User: How does this starting nanobody sit on its target, an EthD domain-containing protein from Pseudomonadota?

Target: MLKMTMLVRRLPSLDHDEFDRYWREAHGPLVTRLALPLRIRRYVQTTVDAGDPVQDALRQARGTLAVDFDGLGELWWDSLDDYRAVRSTPEGLAAVAEVTADERRFVDLSRSCLWFGIERPMIG

Starting nanobody: DVQLQASGGGSVQAGGSLRLSCVASQNVDSLNDMGWYRQVPGSQRERVALIIGRITFYAGSVEGRFTISRDNAKNSIYLQMNNLKPEDSAVYYCRAYKGEDYWGQGTQVTVSS

A model of the two together, with the target as the first chain:
């Protein structure tokens, strides 16, 4: 399956909880409603919990950078061909336009990134 | 370019109500978000309310008393302000975001004891 991961940073006008609420309550249901014309097989939102002391201790023990993003969006398609086929129909084009317009309401795209990946199951 | 015109300010006694209006030069449904800010002299503007699509957010000091709403047919947002307190006295500004910030001119709200 094709997987797309998006590292998401919120618009400057929002705090993290406001970003998370809009993502969960408005954007998530929109993507879910449009999943068929978008050919999405799975969609997962993972928000950052910046207040967990166990997480803070782990970060310090491993010497990693502090988290400076708000979450990850993960989407799956059967294949790259299925992803491309979305744009071959009027319904698919309209769905893409609607989701991308809504994304601009809460995501700072200039400070976010996305990539396609291939999952390599190591456990499970 | 988005132009915003705020109105509806005035003087009212504590416990009273006012409704602010903000008319946009573009369809308000096409804007990323809109909101109301307020400023007292010598302080920074503070966000009072924000609307993004159908989701609303409020400053803690006004939650339960103020309601932001949108009317797409009139290209407007509103701020219904109930149970007004002297601390709510400020110049109120509407704001829109579409790639950058756009601000309306302020409308004065004065709440007397």
């Amino acid at each position: 399956m094709l997987k797309m991961t998006m590292l998401v940073r919120r618009l400057p006008s929002l705090d993290h909880d406001e970003f998370d609420r809009y993502w969960r309550e408005a954007h998530g249901p929109l993507v879910t409603r449009l999943a068929l014309p978008l050919r999405i097989r799975r969609y997962v939102q993972t928000t950052v919990d910046a207040g967990d002391p166990v997480q803070d201790a782990l970060r310090q023990a491993r010497g990693t950078l502090a988290v400076d993003f708000d979450g990850l969006g993960e989407l799956w398609w059967d294949s790259l061909d299925d992803y491309r086929a979305v744009r071959s129909t009027p319904e698919g084009l309209a769905a893409v336009a609607e989701v991308t317009a809504d994304e601009r309401r809460f995501v700072d795209l200039s400070r976010s990134c996305l990539w396609f990946g291939i999952e390599r199951p190591m456990i499970g | 370019d988005v132009q915003l015109q705020a109105s509806g300010g005035g003087s009212v006694q504590a416990g009273g109500s006012l409704r602010l209006s903000c008319v946009a030069s573009q369809n308000v449904d096409s804007l990323n978000d809109m909101g109301w800010y307020r400023q007292v002299p010598g302080s920074q503007r503070e966000r009072v309310a924000l609307i993004i699509g159908r989701i609303t957010f409020y400053a803690g000091s006004v939650e339960g008393r103020f309601t932001i709403s949108r009317d797409n047919a009139k290209n407007s947002i509103y701020l219904q302000m109930n149970n007004l307190k002297p601390e709510d006295s400020a110049v109120y500004y509407c704001r829109a975001y579409k790639g950058e910030d756009y601000w309306g001119q302020g409308t004065q709200v004065t709440v007397s004891s």

Expert: All structures and binding effects here are computed predictions, not experimental findings. Numbering runs sequentially along each chain, without an antibody scheme.

The binder's CDR2 lies against a target helix carrying E18, R21, Y22, E25 and A26, while CDR1 reaches the target's R104 and R105. Beside them is a target loop, where the binder's Y97 rests on L11. The binder's framework R47 hydrogen-bonds to the target's S13 backbone and forms a salt bridge with E18.

User: The binder's I52 packs against the target's L14, Y22 and R105. Does I52F loosen the hold?

Expert: Yes, the predicted hold is far weaker, and the mutant has no reliable pose. A rigid ring is probably too bulky for the space between those residues.

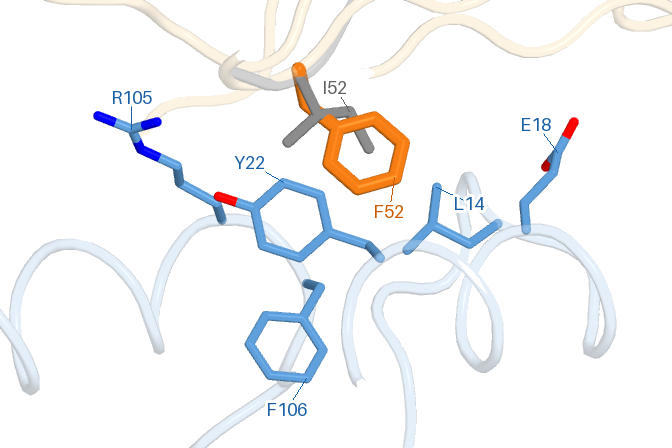
I52F near the target's L14, Y22 and R105, with the old side chain gray, the new one orange and target residues blue. These views use one predicted model apiece and draw its polar contacts as dashes; the text follows the consensus of the predictions, so the two can differ.

User: In CDR3, R95 grazes the target's S13 and Y97 rests on L11. Should R95Y with Y97W be avoided?

Expert: Yes, predicted binding drops sharply, with no convincing placement. Larger rings may crowd the target loop, but either swap could be responsible.

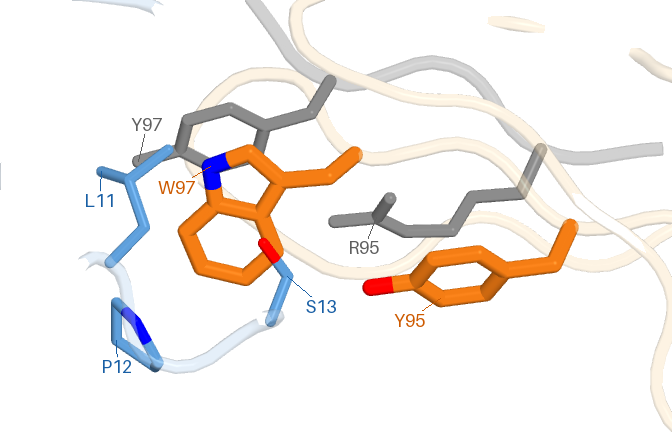
R95Y and Y97W beside the target's L11, P12 and S13.

User: The binder's N32 hydrogen-bonds to the target's R104 backbone. Would N32A bind better or worse than the incumbent, the best design so far?

Expert: Neither; it is predicted to be about the same. A32 packs on the target's R105 instead, and the binder's I55 loses touch with A26. The hydrogen bond seems dispensable, and the starting design stays.

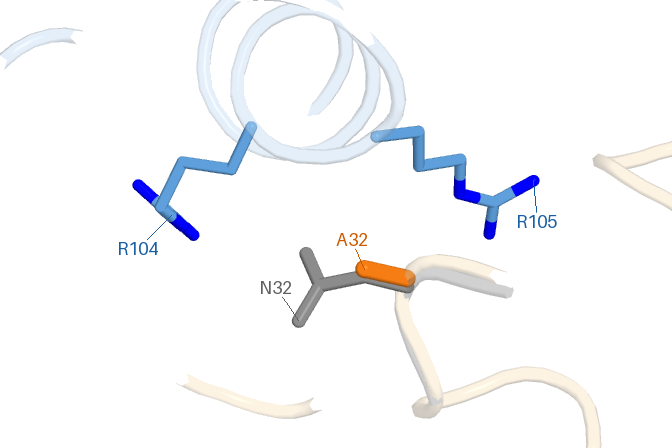
N32A beside the target's R104 and R105.

User: The binder's F57 lies against the target's E18 and R21. Does F57M weaken the grip?

Expert: No, the modelled grip is essentially unchanged, so the swap is not kept. M57 covers the same residues, probably because flexible methionine can follow the hydrocarbon stems of their side chains. Added packing by the binder's N32, L50 and Y97 brings no net benefit.

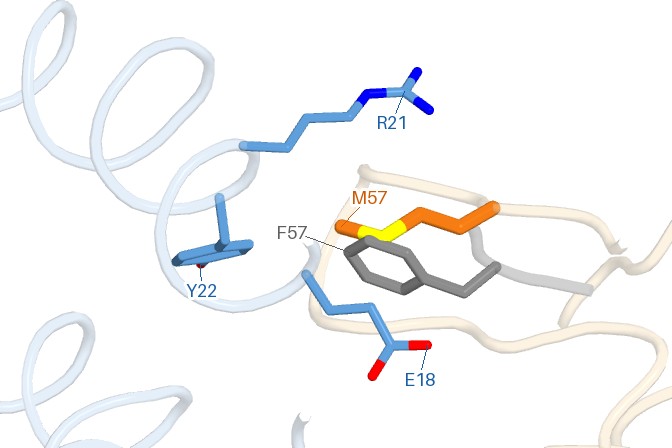
F57M against the target's E18 and R21.

User: The binder's L50 brushes the target's L14, while I55 packs on R21, Y22 and A26. Is L50M with I55N one to avoid?

Expert: Yes, computed binding falls steeply and the pose becomes uncertain. Polar asparagine may cover that patch of helix poorly, though L50M could contribute.

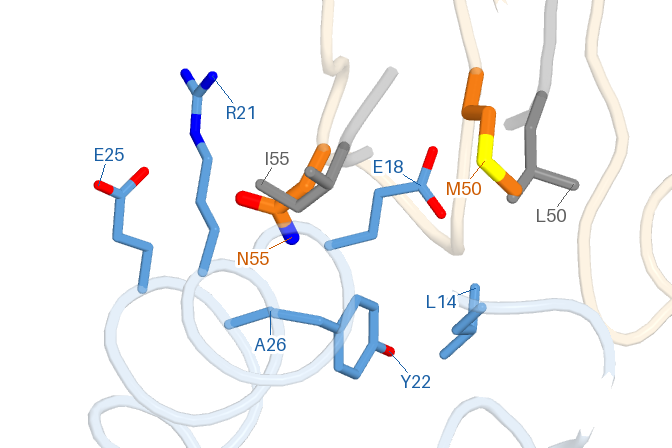
L50M and I55N near the target's L14, R21, Y22 and A26.

User: Would I55L alone, on that same patch, bind better or worse than the incumbent?

Expert: Worse, by prediction. L55 keeps the target's R21 and Y22 but misses A26. Leucine is an isomer of isoleucine, so shape evidently matters here as well as greasiness.

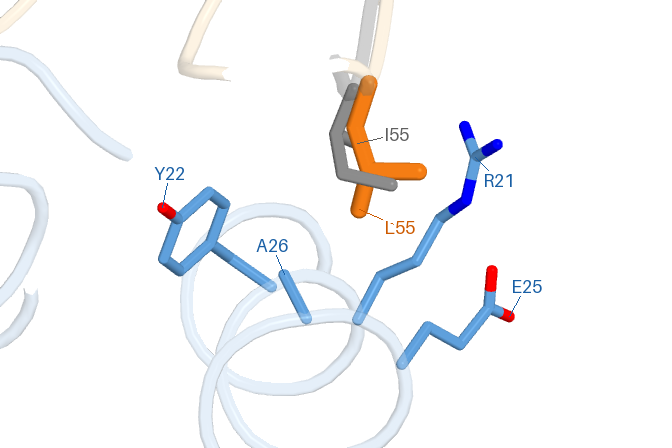
I55L against the target's R21, Y22, E25 and A26.

User: The binder's R54 hydrogen-bonds to the target's E25 backbone. Does R54M reduce the hold?

Expert: No, the predicted hold is much the same. M54 makes no lasting target contact, suggesting that the bond adds little, perhaps because water can replace it. The incumbent stands.

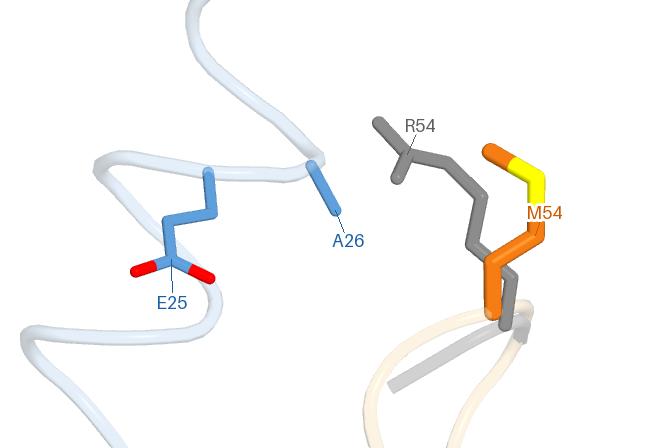
R54M near the target's E25 and A26.

User: The binder's D29 makes a backbone hydrogen bond to the target's R105, and F57 covers E18 and R21. Should D29Q with F57R be avoided?

Expert: Yes, expected binding is far poorer, without a trustworthy pose. The pair removes a negative charge near R105 and adds a positive one near R21; either might hurt.

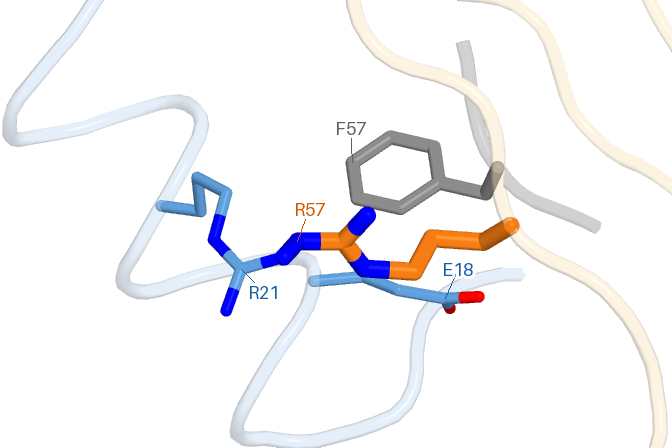
F57R beside the target's E18 and R21.

User: N32W replaces the binder's link to the R104 backbone, and I52F changes the residue between the target's L14, Y22 and R105. Together, are they better or worse than the incumbent?

Expert: Far worse in the predictions, with no settled pose. I52F does that alone, so this says little about tryptophan at 32.

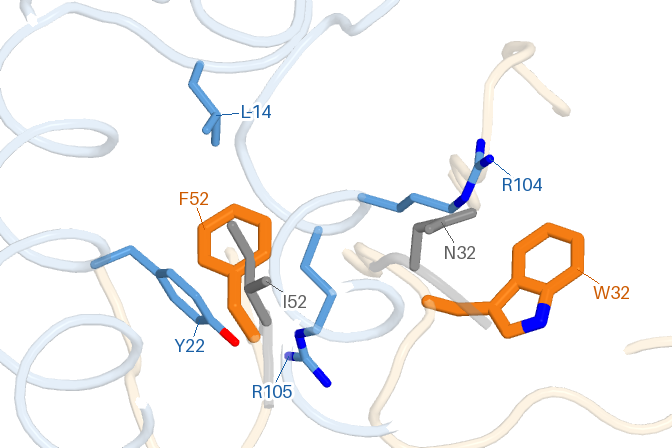
N32W and I52F near the target's L14, Y22, R104 and R105.

User: The binder's D33 only skims the target's L11, S13 and R105. Does D33N, with F57N over E18 and R21, weaken the hold?

Expert: Yes, the modelled hold is much weaker and the placement unreliable. Losing the ring's nonpolar surface is a plausible cause, but this mutant cannot separate the swaps.

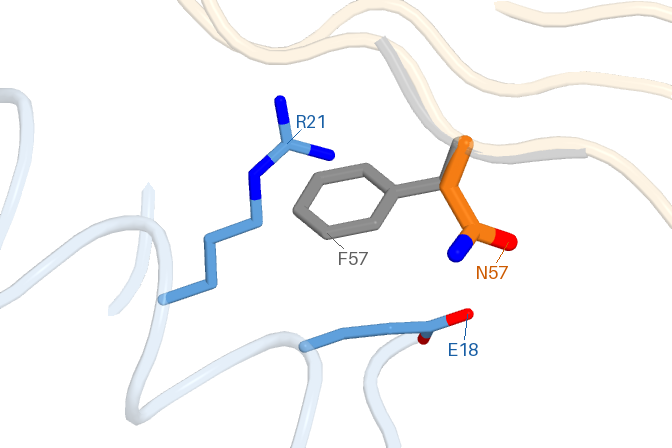
F57N overlaid on the incumbent's pose, beside the target's E18 and R21.

User: Should F57I, another hydrophobic residue against E18 and R21, be avoided?

Expert: Yes, predicted binding collapses, leaving no dependable pose. Since methionine is tolerated, I infer that the position needs reach, which the shorter isoleucine, branched next to the backbone, lacks.

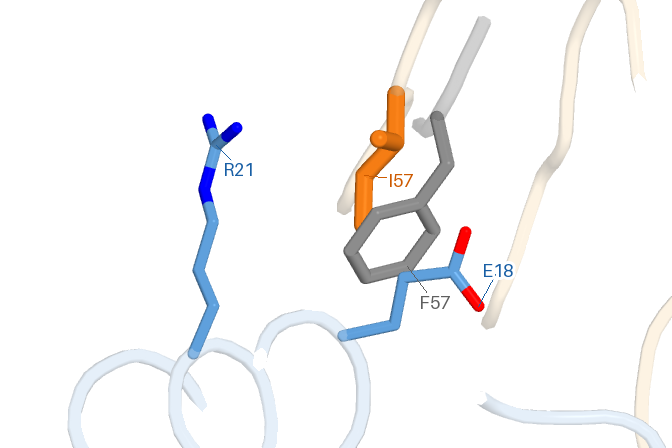
F57I beside the target's E18 and R21.

User: I52L changes the residue touching the target's L14, Y22 and R105, and F57W the one touching E18 and R21. Does that pair bind better or worse?

Expert: Much worse than the incumbent, as computed, and no clear pose emerges. Tryptophan may be oversized or leucine may fit badly; the pair leaves that open.

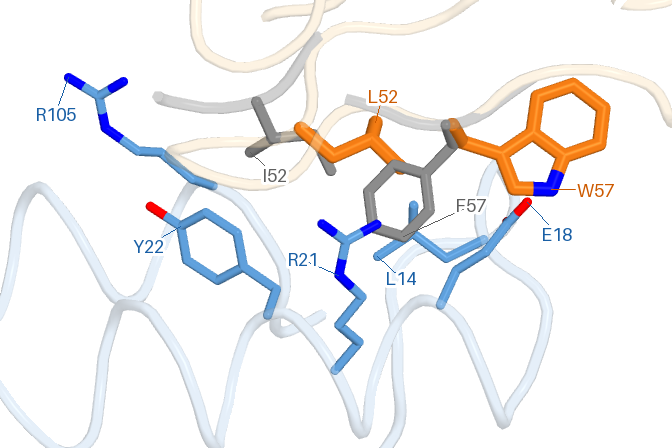
I52L and F57W overlaid on the incumbent's pose, near the target's L14, E18, R21, Y22 and R105.

User: The binder's G53 lightly touches the target's Y22 and R105. Does G53W, with F57D over E18 and R21, reduce the hold?

Expert: Yes, the predicted hold drops greatly, with no credible pose. Tryptophan may not fit where glycine sits, and aspartate could repel E18.

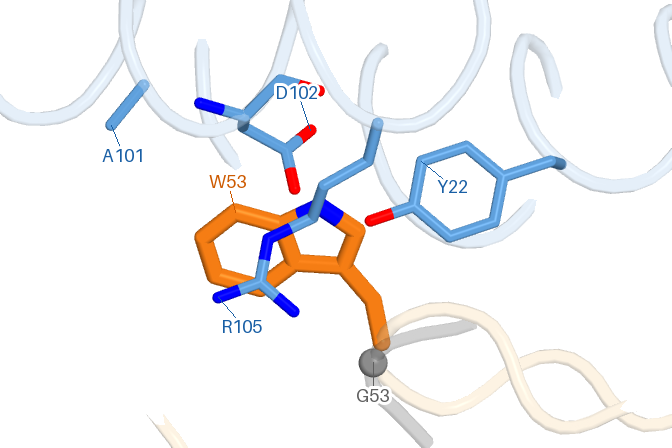
G53W overlaid on the incumbent's pose, near the target's Y22, A101, D102 and R105.

User: Is F57K, which puts a long, positive side chain by E18 and R21, one to avoid?

Expert: Yes, modelled binding is far weaker and the pose unresolved. Lysine could pair with E18, but R21 may repel it. Length alone seems insufficient; the side chain probably must be nonpolar too.

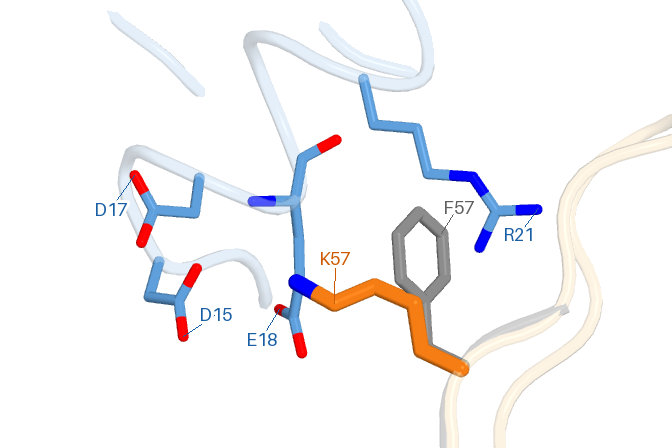
F57K overlaid on the incumbent's pose, near the target's D15, D17, E18 and R21.

User: Would D33N alone, at that light contact with the target's L11, S13 and R105, bind better or worse than the incumbent?

Expert: Better, by prediction, and it becomes the incumbent. N33 hydrogen-bonds to the target's R105 backbone, and the binder's R95 gains a hydrogen bond to S13. Unlike aspartate, asparagine can donate to a backbone carbonyl, which may explain the gain. This also points to F57N as the problem in their earlier pairing.

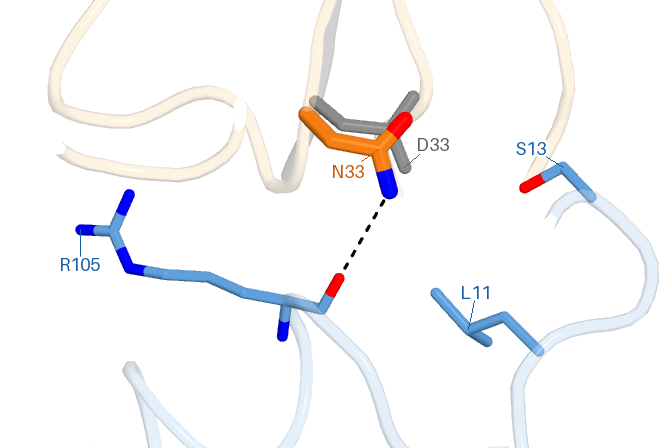
D33N among the target's L11, S13 and R105.

User: With N33 in place, I52 packs on the target's L14, Y22 and R105, and I55 on R21, Y22 and A26. Does I52L with I55F loosen the hold?

Expert: No, the predicted hold becomes firmer, and both swaps join the incumbent. L52 keeps the same partners, while F55 extends to the target's E25. The binder's D29 and N32 now pack on R105, although N32 leaves R104 and T56 loses its backbone hydrogen bond to R21. Broader coverage of the helix may outweigh those losses, but neither swap can be credited alone.

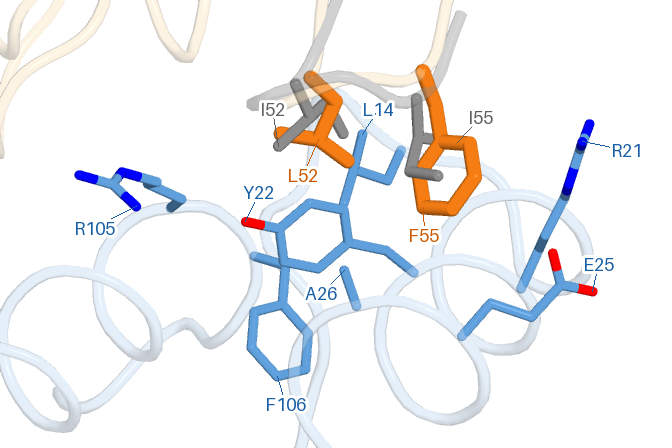
I52L and I55F against the target's L14, R21, Y22, E25, A26 and R105.

User: L52 now touches the target's L14, Y22 and R105, and Y97 rests on L11. Should L52V with Y97W be avoided?

Expert: Yes, computed binding falls a long way. V52 no longer reaches L14, while W97 still touches L11. The binder's L50 and F57 pick up L14, but F57 leaves R21, and D29 loses its packing and salt bridge with R105. Valine may underfill the space and let the interface shift, though Y97W could share the blame.

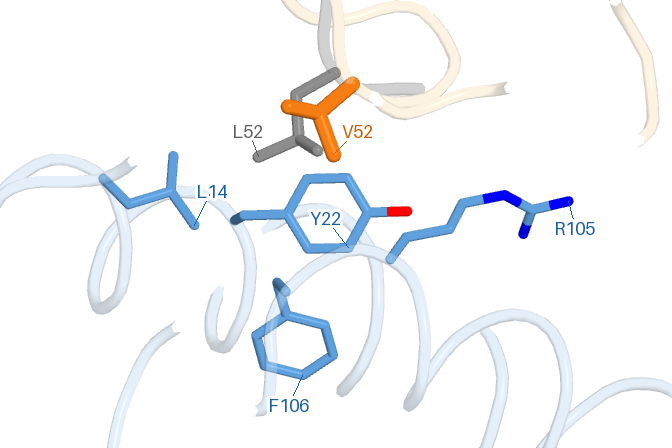
L52V near the target's L14, Y22, R105 and F106.

User: Which design comes out best overall?

Expert: The one carrying D33N, I52L and I55F. It is predicted to bind far better than the start, with a confidently modelled interface.

Final nanobody: DVQLQASGGGSVQAGGSLRLSCVASQNVDSLNNMGWYRQVPGSQRERVALILGRFTFYAGSVEGRFTISRDNAKNSIYLQMNNLKPEDSAVYYCRAYKGEDYWGQGTQVTVSS

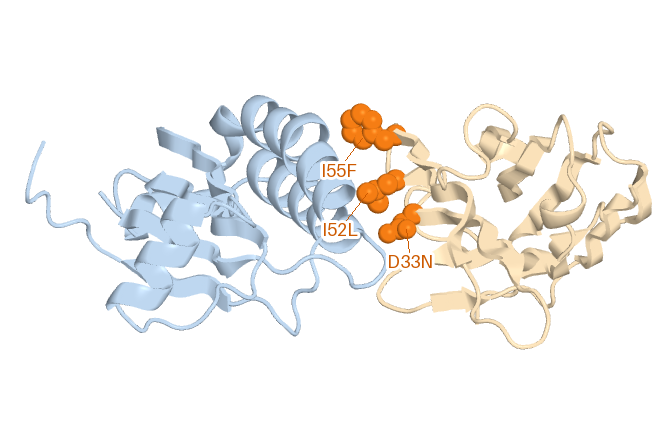
The whole final complex, with the target pale blue, the binder pale orange and the side chains changed by D33N, I52L and I55F as orange spheres.

User: What does this target want from a binder?

Expert: The predictions favor well-fitted hydrophobic side chains in CDR2. Binder position 52 suits isoleucine or leucine between the target's L14, Y22 and R105. At 55, phenylalanine, alongside L52, spans the helix from R21 to A26. Position 57 needs a nonpolar side chain with reach over E18 and R21, such as phenylalanine or methionine.

Around that core, they favor asparagine at 33 to bond with the target's R105 backbone. The best design also keeps the salt bridges from its D29 to R105 and its R47 to E18, and Y97 on L11, though none is tested alone. The starting side-chain hydrogen bonds from 32 and 54 seem expendable.

The predictions argue against phenylalanine at 52, leucine at 55, and isoleucine or lysine at 57. Other polar or charged residues at 57, valine at 52 and tryptophan at the positions tried are suspect too, but appear only in paired swaps.